The target is the esterase YqiA from Gammaproteobacteria.

Target sequence: MPVLLIYIHGFNSSPLSLKAQQMQQWCEIHRPDIKLEVPRLACYPAAAAAQLNALVDRYKGDYRIGLVGSSLGGYLSAWLNSQHGFPAVVINPAVKPYELLADYLGPQKNPYTGEQYLLETHHMDELKALDTESITHPESMWLLQQEGDEVLDYRQAVAKYQGCKQTVEAGGDHAFVGFERYPAEIIQFLGL

Starting minibinder sequence: MKKQLTEEEFEELFKEAGVDVKKAKKFYRIYKRNPGFDSENIKEILRETLPSGSFLIFFLLAF

The predicted pose of the binder on its target:
Amino acid sequence: MPVLLIYIHGFNSSPLSLKAQQMQQWCEIHRPDIKLEVPRLACYPAAAAAQLNALVDRYKGDYRIGLVGSSLGGYLSAWLNSQHGFPAVVINPAVKPYELLADYLGPQKNPYTGEQYLLETHHMDELKALDTESITHPESMWLLQQEGDEVLDYRQAVAKYQGCKQTVEAGGDHAFVGFERYPAEIIQFLGL
Amino acid sequence: MKKQLTEEEFEELFKEAGVDVKKAKKFYRIYKRNPGFDSENIKEILRETLPSGSFLIFFLLAF
Repeated sequence: MPVLLIYIHGFNSSPLSLKAQQMQQWCEIHRPDIKLEVPRLACYPAAAAAQLNALVDRYKGDYRIGLVGSSLGGYLSAWLNSQHGFPAVVINPAVKPYELLADYLGPQKNPYTGEQYLLETHHMDELKALDTESITHPESMWLLQQEGDEVLDYRQAVAKYQGCKQTVEAGGDHAFVGFERYPAEIIQFLGL
Repeated sequence: MKKQLTEEEFEELFKEAGVDVKKAKKFYRIYKRNPGFDSENIKEILRETLPSGSFLIFFLLAF
């Protein structure tokens, strides 16, 4: 059965982000047999979820699917894991993004693409609708976390992913410094 | 290869906004490690967000 990796980027991010590029470059060199999808997600949560649903519908049944998600992409990966059971690695994942982003409503601009959009309270409702109360397939989830994350409280992620495989590193930051150490082990964990 | 802002240019944006330049060093480190950022977009974002204190969005830019 052919294998598909979906890399799910975070808020105000894109396929141009460093970790997305590092994962893509690693796969091109070491595992060109892996089909890699790095969708450019819509800026709004319901639209991004619809894009991911369409991508899954396109390949489910024909591919063994694994997920990698960073920050908000980690939140979305947990949502897809709950719906389909796809194994996932989540990197400094958001846990309650609807609480965090509620402080940043208003005009936004994506630093990679220049896309301008308006973040509003109903988009927090869209995020909340995707929330997973617990991890239903803990054997299929791996938390990659750095304690130095200055954006998210890492203890929320450690608590949410209790029972899952966890790698919690002292120091670091929200970007996950030194991510290039992990692609090989990620692919092995995902069973791809 | 896209042209990234220099540390001096980045610090100047903080000075223009009246924000402590020492904070600029932390954010520059994150910015520098993300070559996919567009320099003009970053200038516009910093000019819009630093005066209001909304610069937390830059911690999210690393993803």

All structures and binding outcomes here were computed predictions, and none was measured.

The first design made one change to the binder, Leu60Val, at a helix 4 leucine that rested against the target's Val151. Predicted binding was essentially unchanged, and the starting design was retained. Valine still reached Val151, and the binder's Leu61 gained contact with the target's Leu100, so a smaller hydrophobic side chain seemed sufficient.

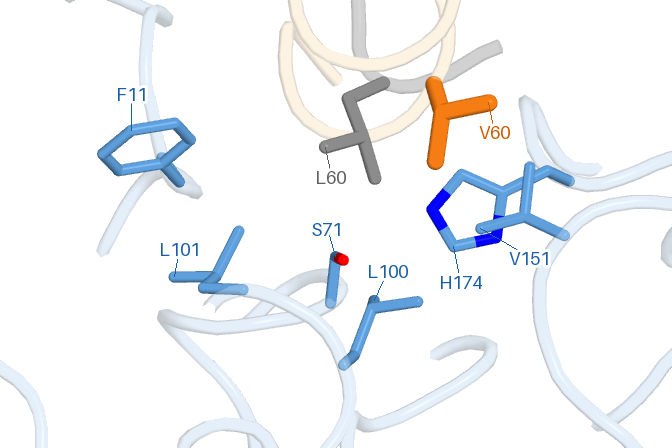
Leu60Val, with the old side chain gray, the new one orange and target residues, including Leu100 and Val151, blue. The close-ups each come from a single predicted structure, whose polar contacts are dashed; the text follows the consensus of the predictions, so the two can differ.

Ile42Arg replaced a helix 3 isoleucine that only grazed the target's Pro111. With this mutation present, the binder's hold was predicted to loosen. No reliable bound arrangement emerged, so contacts could not explain the result. Possibly the charged arginine disturbed the binder's own packing.

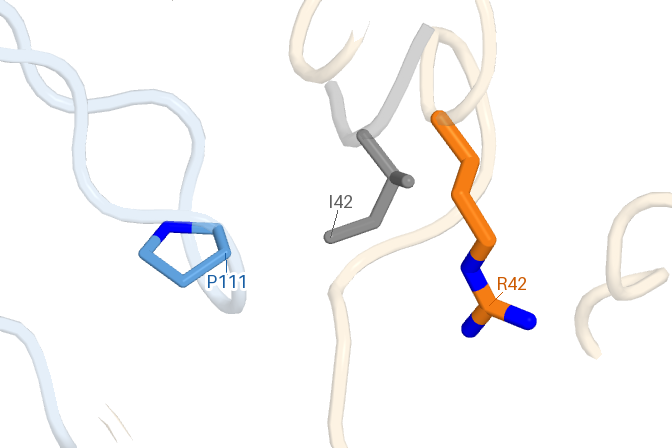
Ile42Arg, laid onto the earlier design's pose, beside the target's Pro111.

Phe37Leu altered a loop residue lying against the target's Pro111 and Tyr112. Against the best design so far, the predicted advantage went to the variant, and Leu37 was carried forward. Leucine kept both partners and may have fitted them more comfortably than a rigid ring. The binder's Leu61 also met the target's Leu100, though that contact had brought no gain with Leu60Val.

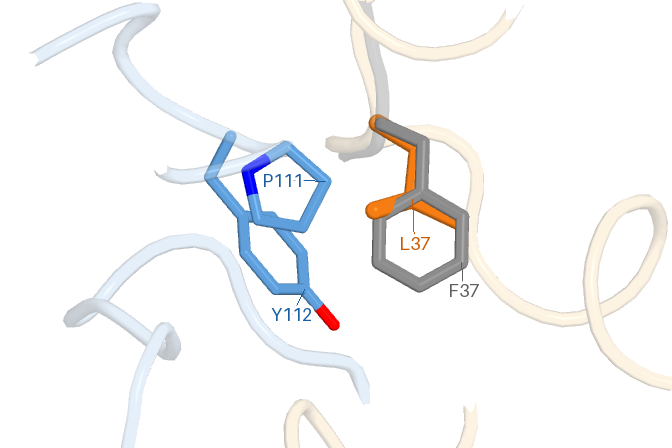
Phe37Leu with the target's Pro111 and Tyr112.

The next design carried Ile45Leu/Ala62Leu. In helix 3, Ile45 had touched the target's Lys109 and Pro111. In helix 4, Ala62 had touched the target's Asn12 and Pro111 while its backbone hydrogen-bonded to Ser13 and Tyr112. The predicted outcome was a decline, and both mutations were dropped. Leu45 only brushed Pro111, and Leu62 lost the bond to Tyr112. Either leucine could have been a poor fit.

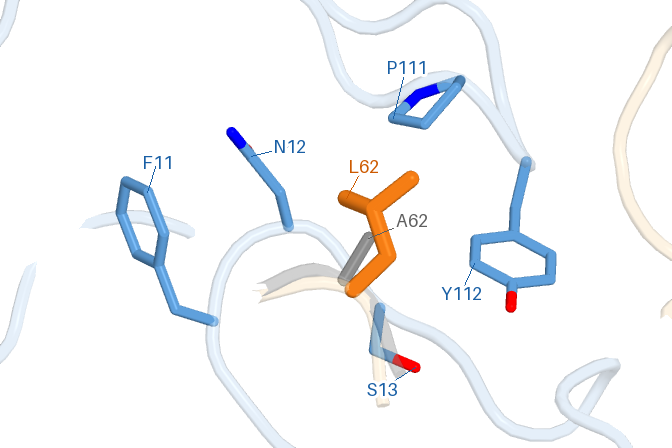
Ala62Leu among the target's Asn12, Ser13, Pro111 and Tyr112.

Gly36Met/Phe63Asp changed two loop residues. Gly36 had skimmed the target's Leu16 and Tyr112, while Phe63 had leaned on the target's Ala175 and made a backbone hydrogen bond to Lys19. With this pair, the modelled grip weakened, and neither was kept. Met36 settled against Leu16, while Asp63 left Ala175 and added hydrogen bonds to the target's Gly10, Ser13 and Ser70. The binder shifted, losing contacts with the target's Tyr104, Gln108 and Glu150, which may have outweighed the new bonds.

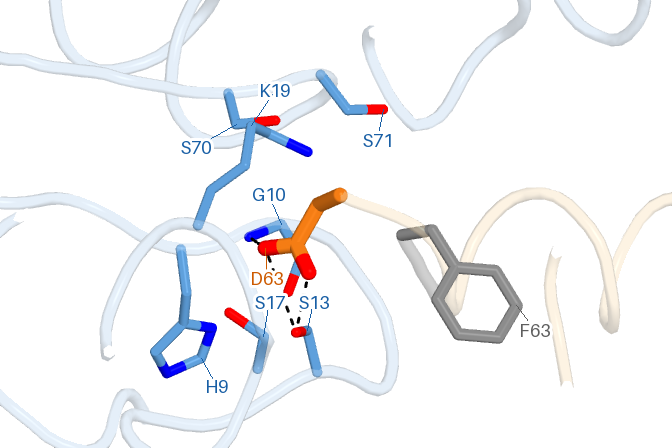
Phe63Asp with the target's His9, Gly10, Ser13, Lys19 and Ser70.

Arg33Met exchanged a helix 2 arginine that formed a salt bridge with the target's Asp173. The predicted comparison with the best design so far was a tie, so arginine stayed. Methionine lay against the target's Leu18 instead, and this hydrophobic contact perhaps compensated for the lost charge pair.

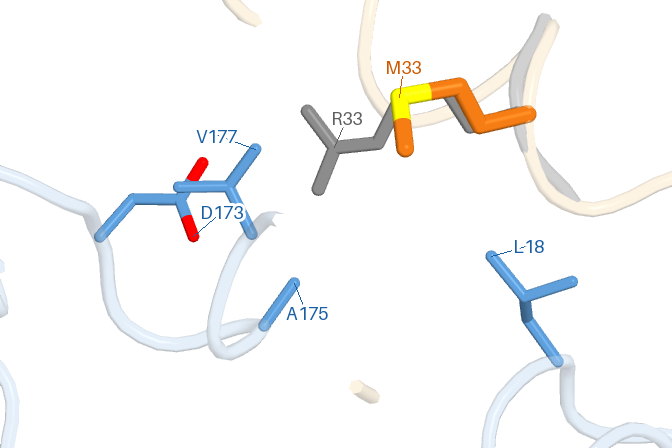
Arg33Met with the target's Leu18 and Asp173.

Phe63Val returned to the binder's terminal residue, which contacted the target's Ala175 and Lys19. Predicted binding improved, and Val63 was adopted. Valine preserved both interactions, suggesting that the large ring was unnecessary. Elsewhere, the binder's Glu44 gained packing against the target's Lys109, and the binder's Lys26 lost its packing against the target's Glu150.

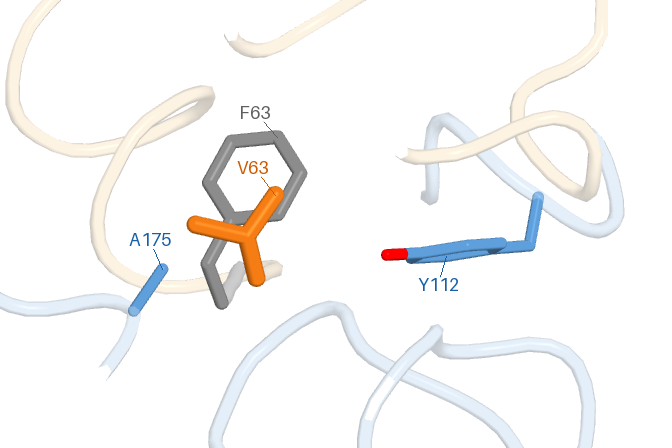
Phe63Val with the target's Tyr112 and Ala175.

Asn41Trp enlarged a helix 3 residue that sat against the target's Lys109 and Pro111. With tryptophan there, the hold was expected to slacken, so asparagine remained. The ring reached the target's Pro111, Thr113 and Gly114, but neither it nor the binder's Glu44 packed against Lys109 any longer. It was probably too bulky for this spot.

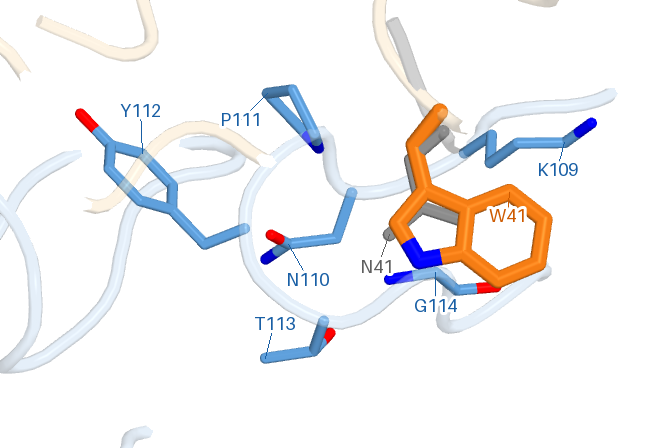
Asn41Trp beside the target's Lys109 through Gly114.

Asn41Val put a small, branched side chain in place of the same asparagine, next to the target's Lys109 and Pro111. In predicted binding it drew level with the best design so far, and it was not adopted. Valine kept both contacts and added the target's Gly114, while Lys109 traded packing with the binder's Glu44 for a salt bridge with the binder's Glu48. A compact, neutral residue appeared acceptable.

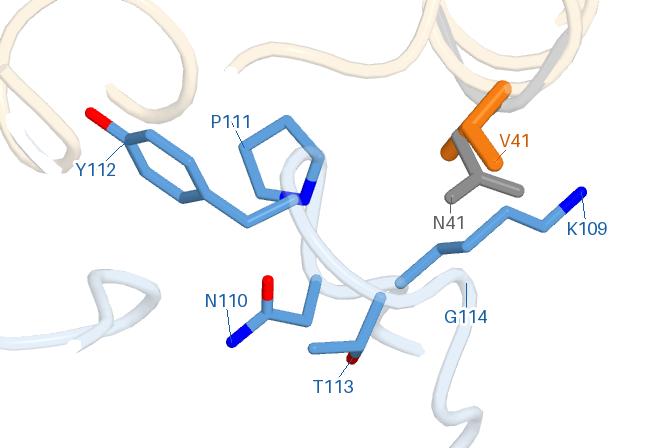
Asn41Val with the target's Lys109, Pro111 and Gly114.

Lys2Ile changed a loop residue near the binder's N terminus that had no consistent partner on the target. The computed outcome was no real change, and lysine stayed. Isoleucine found no lasting partner either, which likely explained the result.

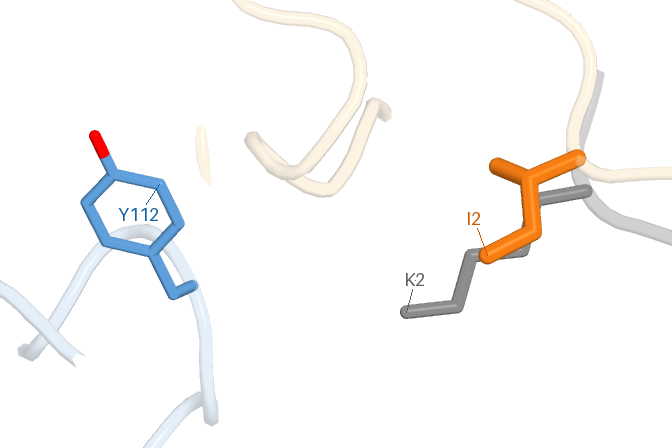
Lys2Ile, shown with the target's Tyr112.

Asn34Glu/Phe58Gln came next. Asn34, in a loop, had hydrogen-bonded to the backbone of the target's Leu18, and Phe58, in helix 4, had rested on the target's Gln108. With both mutations present, the hold was predicted to tighten greatly, and both were carried forward. Glu34 kept its bond, packed against Leu18 and added a hydrogen bond to the target's Tyr112. Gln58 still touched Gln108, bonded to the backbone of the target's Lys109, and used its own backbone to bond to the target's Asn12.

Elsewhere, the binder's Ile30 and Arg33 gained packing with the target's Asp173 and Val177, respectively, and its Asn41 bonded to the backbone of the target's Pro111. The binder lost a salt bridge from Lys26 and a backbone bond from Ala62. Well-matched polar groups plausibly drove the gain, but neither mutation could be credited alone.

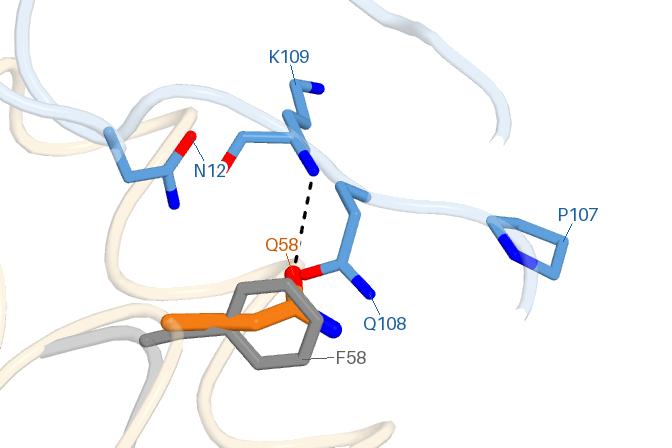
Phe58Gln with the target's Asn12, Pro107, Gln108 and Lys109.

Leu56Lys placed a charge at a helix 4 position in faint contact with the target's Glu150 and Val151. Neither the variant nor the best design so far had a predicted edge, so leucine stayed. Lysine merely skimmed those residues and the target's Tyr104, apparently too peripheral to form a salt bridge. The binder's Gln58 lost its bond to the target's Asn12 without evident cost.

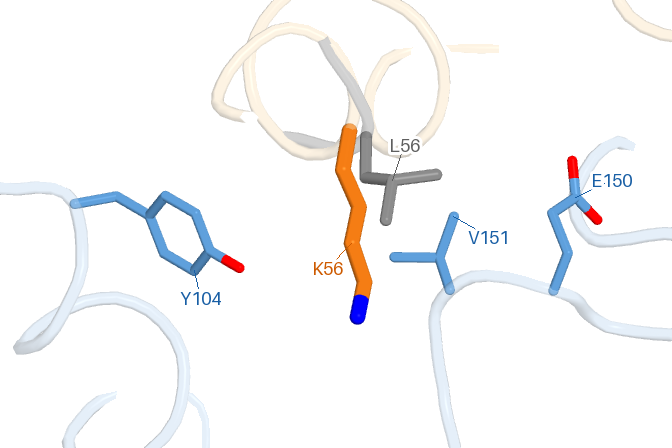
Leu56Lys with the target's Tyr104, Glu150 and Val151.

Ile45Val shortened the helix 3 side chain that spanned the target's Lys109 and Pro111. Predicted binding declined, and isoleucine was retained. Valine reached only Lys109, the binder's Asn41 and Gln58 each lost a hydrogen bond, and its Ala62 stopped packing against the target's Ser13. Leucine had also lost packing here, so isoleucine's length and branching both seemed to matter.

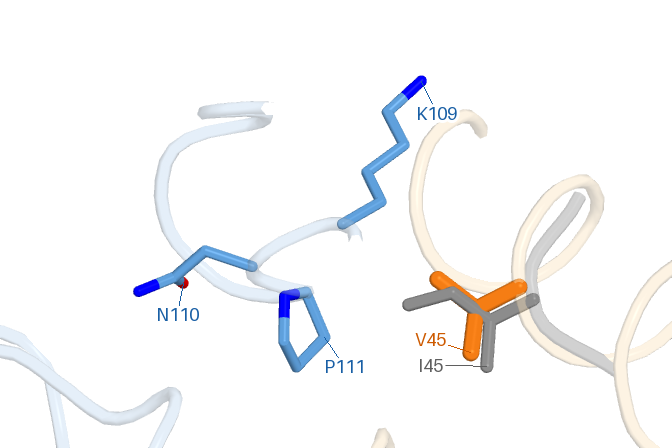
Ile45Val with the target's Lys109, Asn110 and Pro111.

Gly53Pro altered a loop glycine that lacked any regular target contact. With proline present, the modelled grip held about steady, and glycine was kept. Proline lightly touched the target's Tyr104 as the binder's Ser54 lost contact with it, perhaps an even exchange.

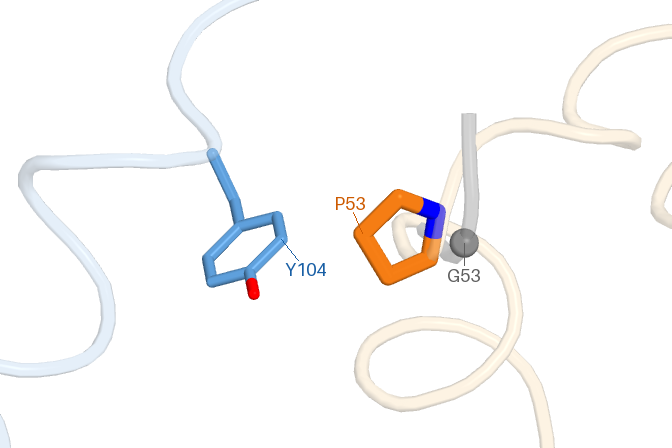
Gly53Pro beside the target's Tyr104.

Asn41Asp replaced the asparagine that touched the target's Lys109 and Pro111 and now also bonded to the Pro111 backbone. The predicted advantage lay with the best design so far. Aspartate formed a salt bridge with Lys109 but lost Pro111, and binder contacts with the target's Asn12 and Ser13 thinned. Aspartate's side chain cannot donate that hydrogen bond, but neither can valine's, which had been tolerated in an earlier design. A negative charge near a backbone carbonyl was therefore a plausible cause.

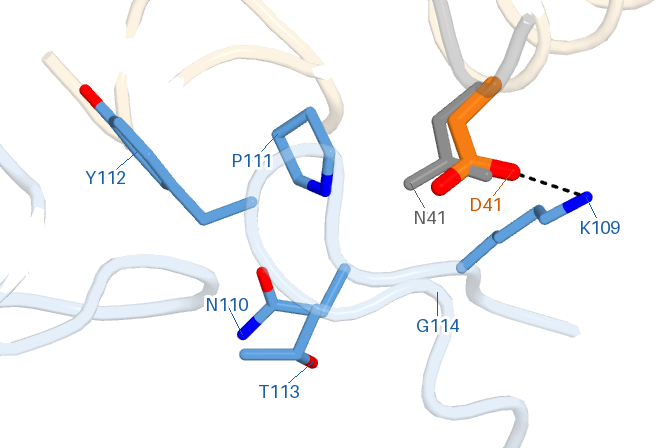
Asn41Asp with the target's Lys109, Asn110 and Pro111.

The best design overall combined Asn34Glu/Phe37Leu/Phe58Gln/Phe63Val. It had a confidently modelled interface and was predicted to bind far better than the start.

Its sequence: MKKQLTEEEFEELFKEAGVDVKKAKKFYRIYKREPGLDSENIKEILRETLPSGSFLIQFLLAV

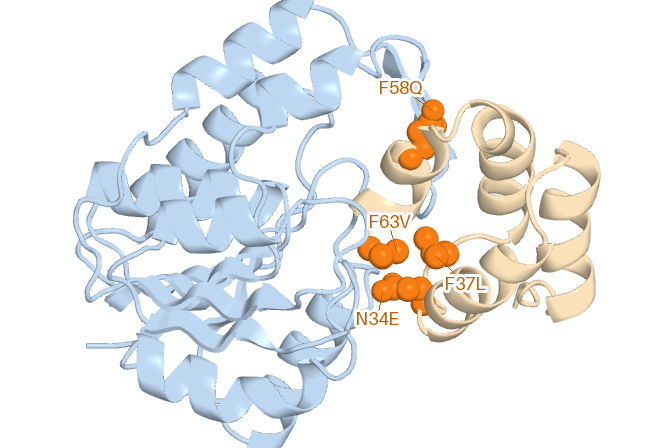
The whole final complex, with the target pale blue, the binder pale orange and the side chains that differ from the start as orange spheres.

The predictions favored a binder that fitted closely around the target's Lys109, Pro111 and Tyr112, using leucine at position 37, a compact neutral residue at 41 and isoleucine at 45. A backbone bond from the binder's Asp38 and a salt bridge from its Glu44 supported this patch. Glutamate at 34 and glutamine at 58 were favored together, both making hydrogen bonds, as was a small hydrophobic residue at 63. The binder's Ile57, Leu60 and Leu61 covered a hydrophobic target surface that included Phe11, Leu100 and Val151, although only position 60 was varied.

The predictions disfavored arginine at binder position 42, great bulk or negative charge at 41, and a shorter side chain at 45. Leucine at 45 or 62, methionine at 36 and aspartate at 63 were also suspect, though each was tested only as part of a pair.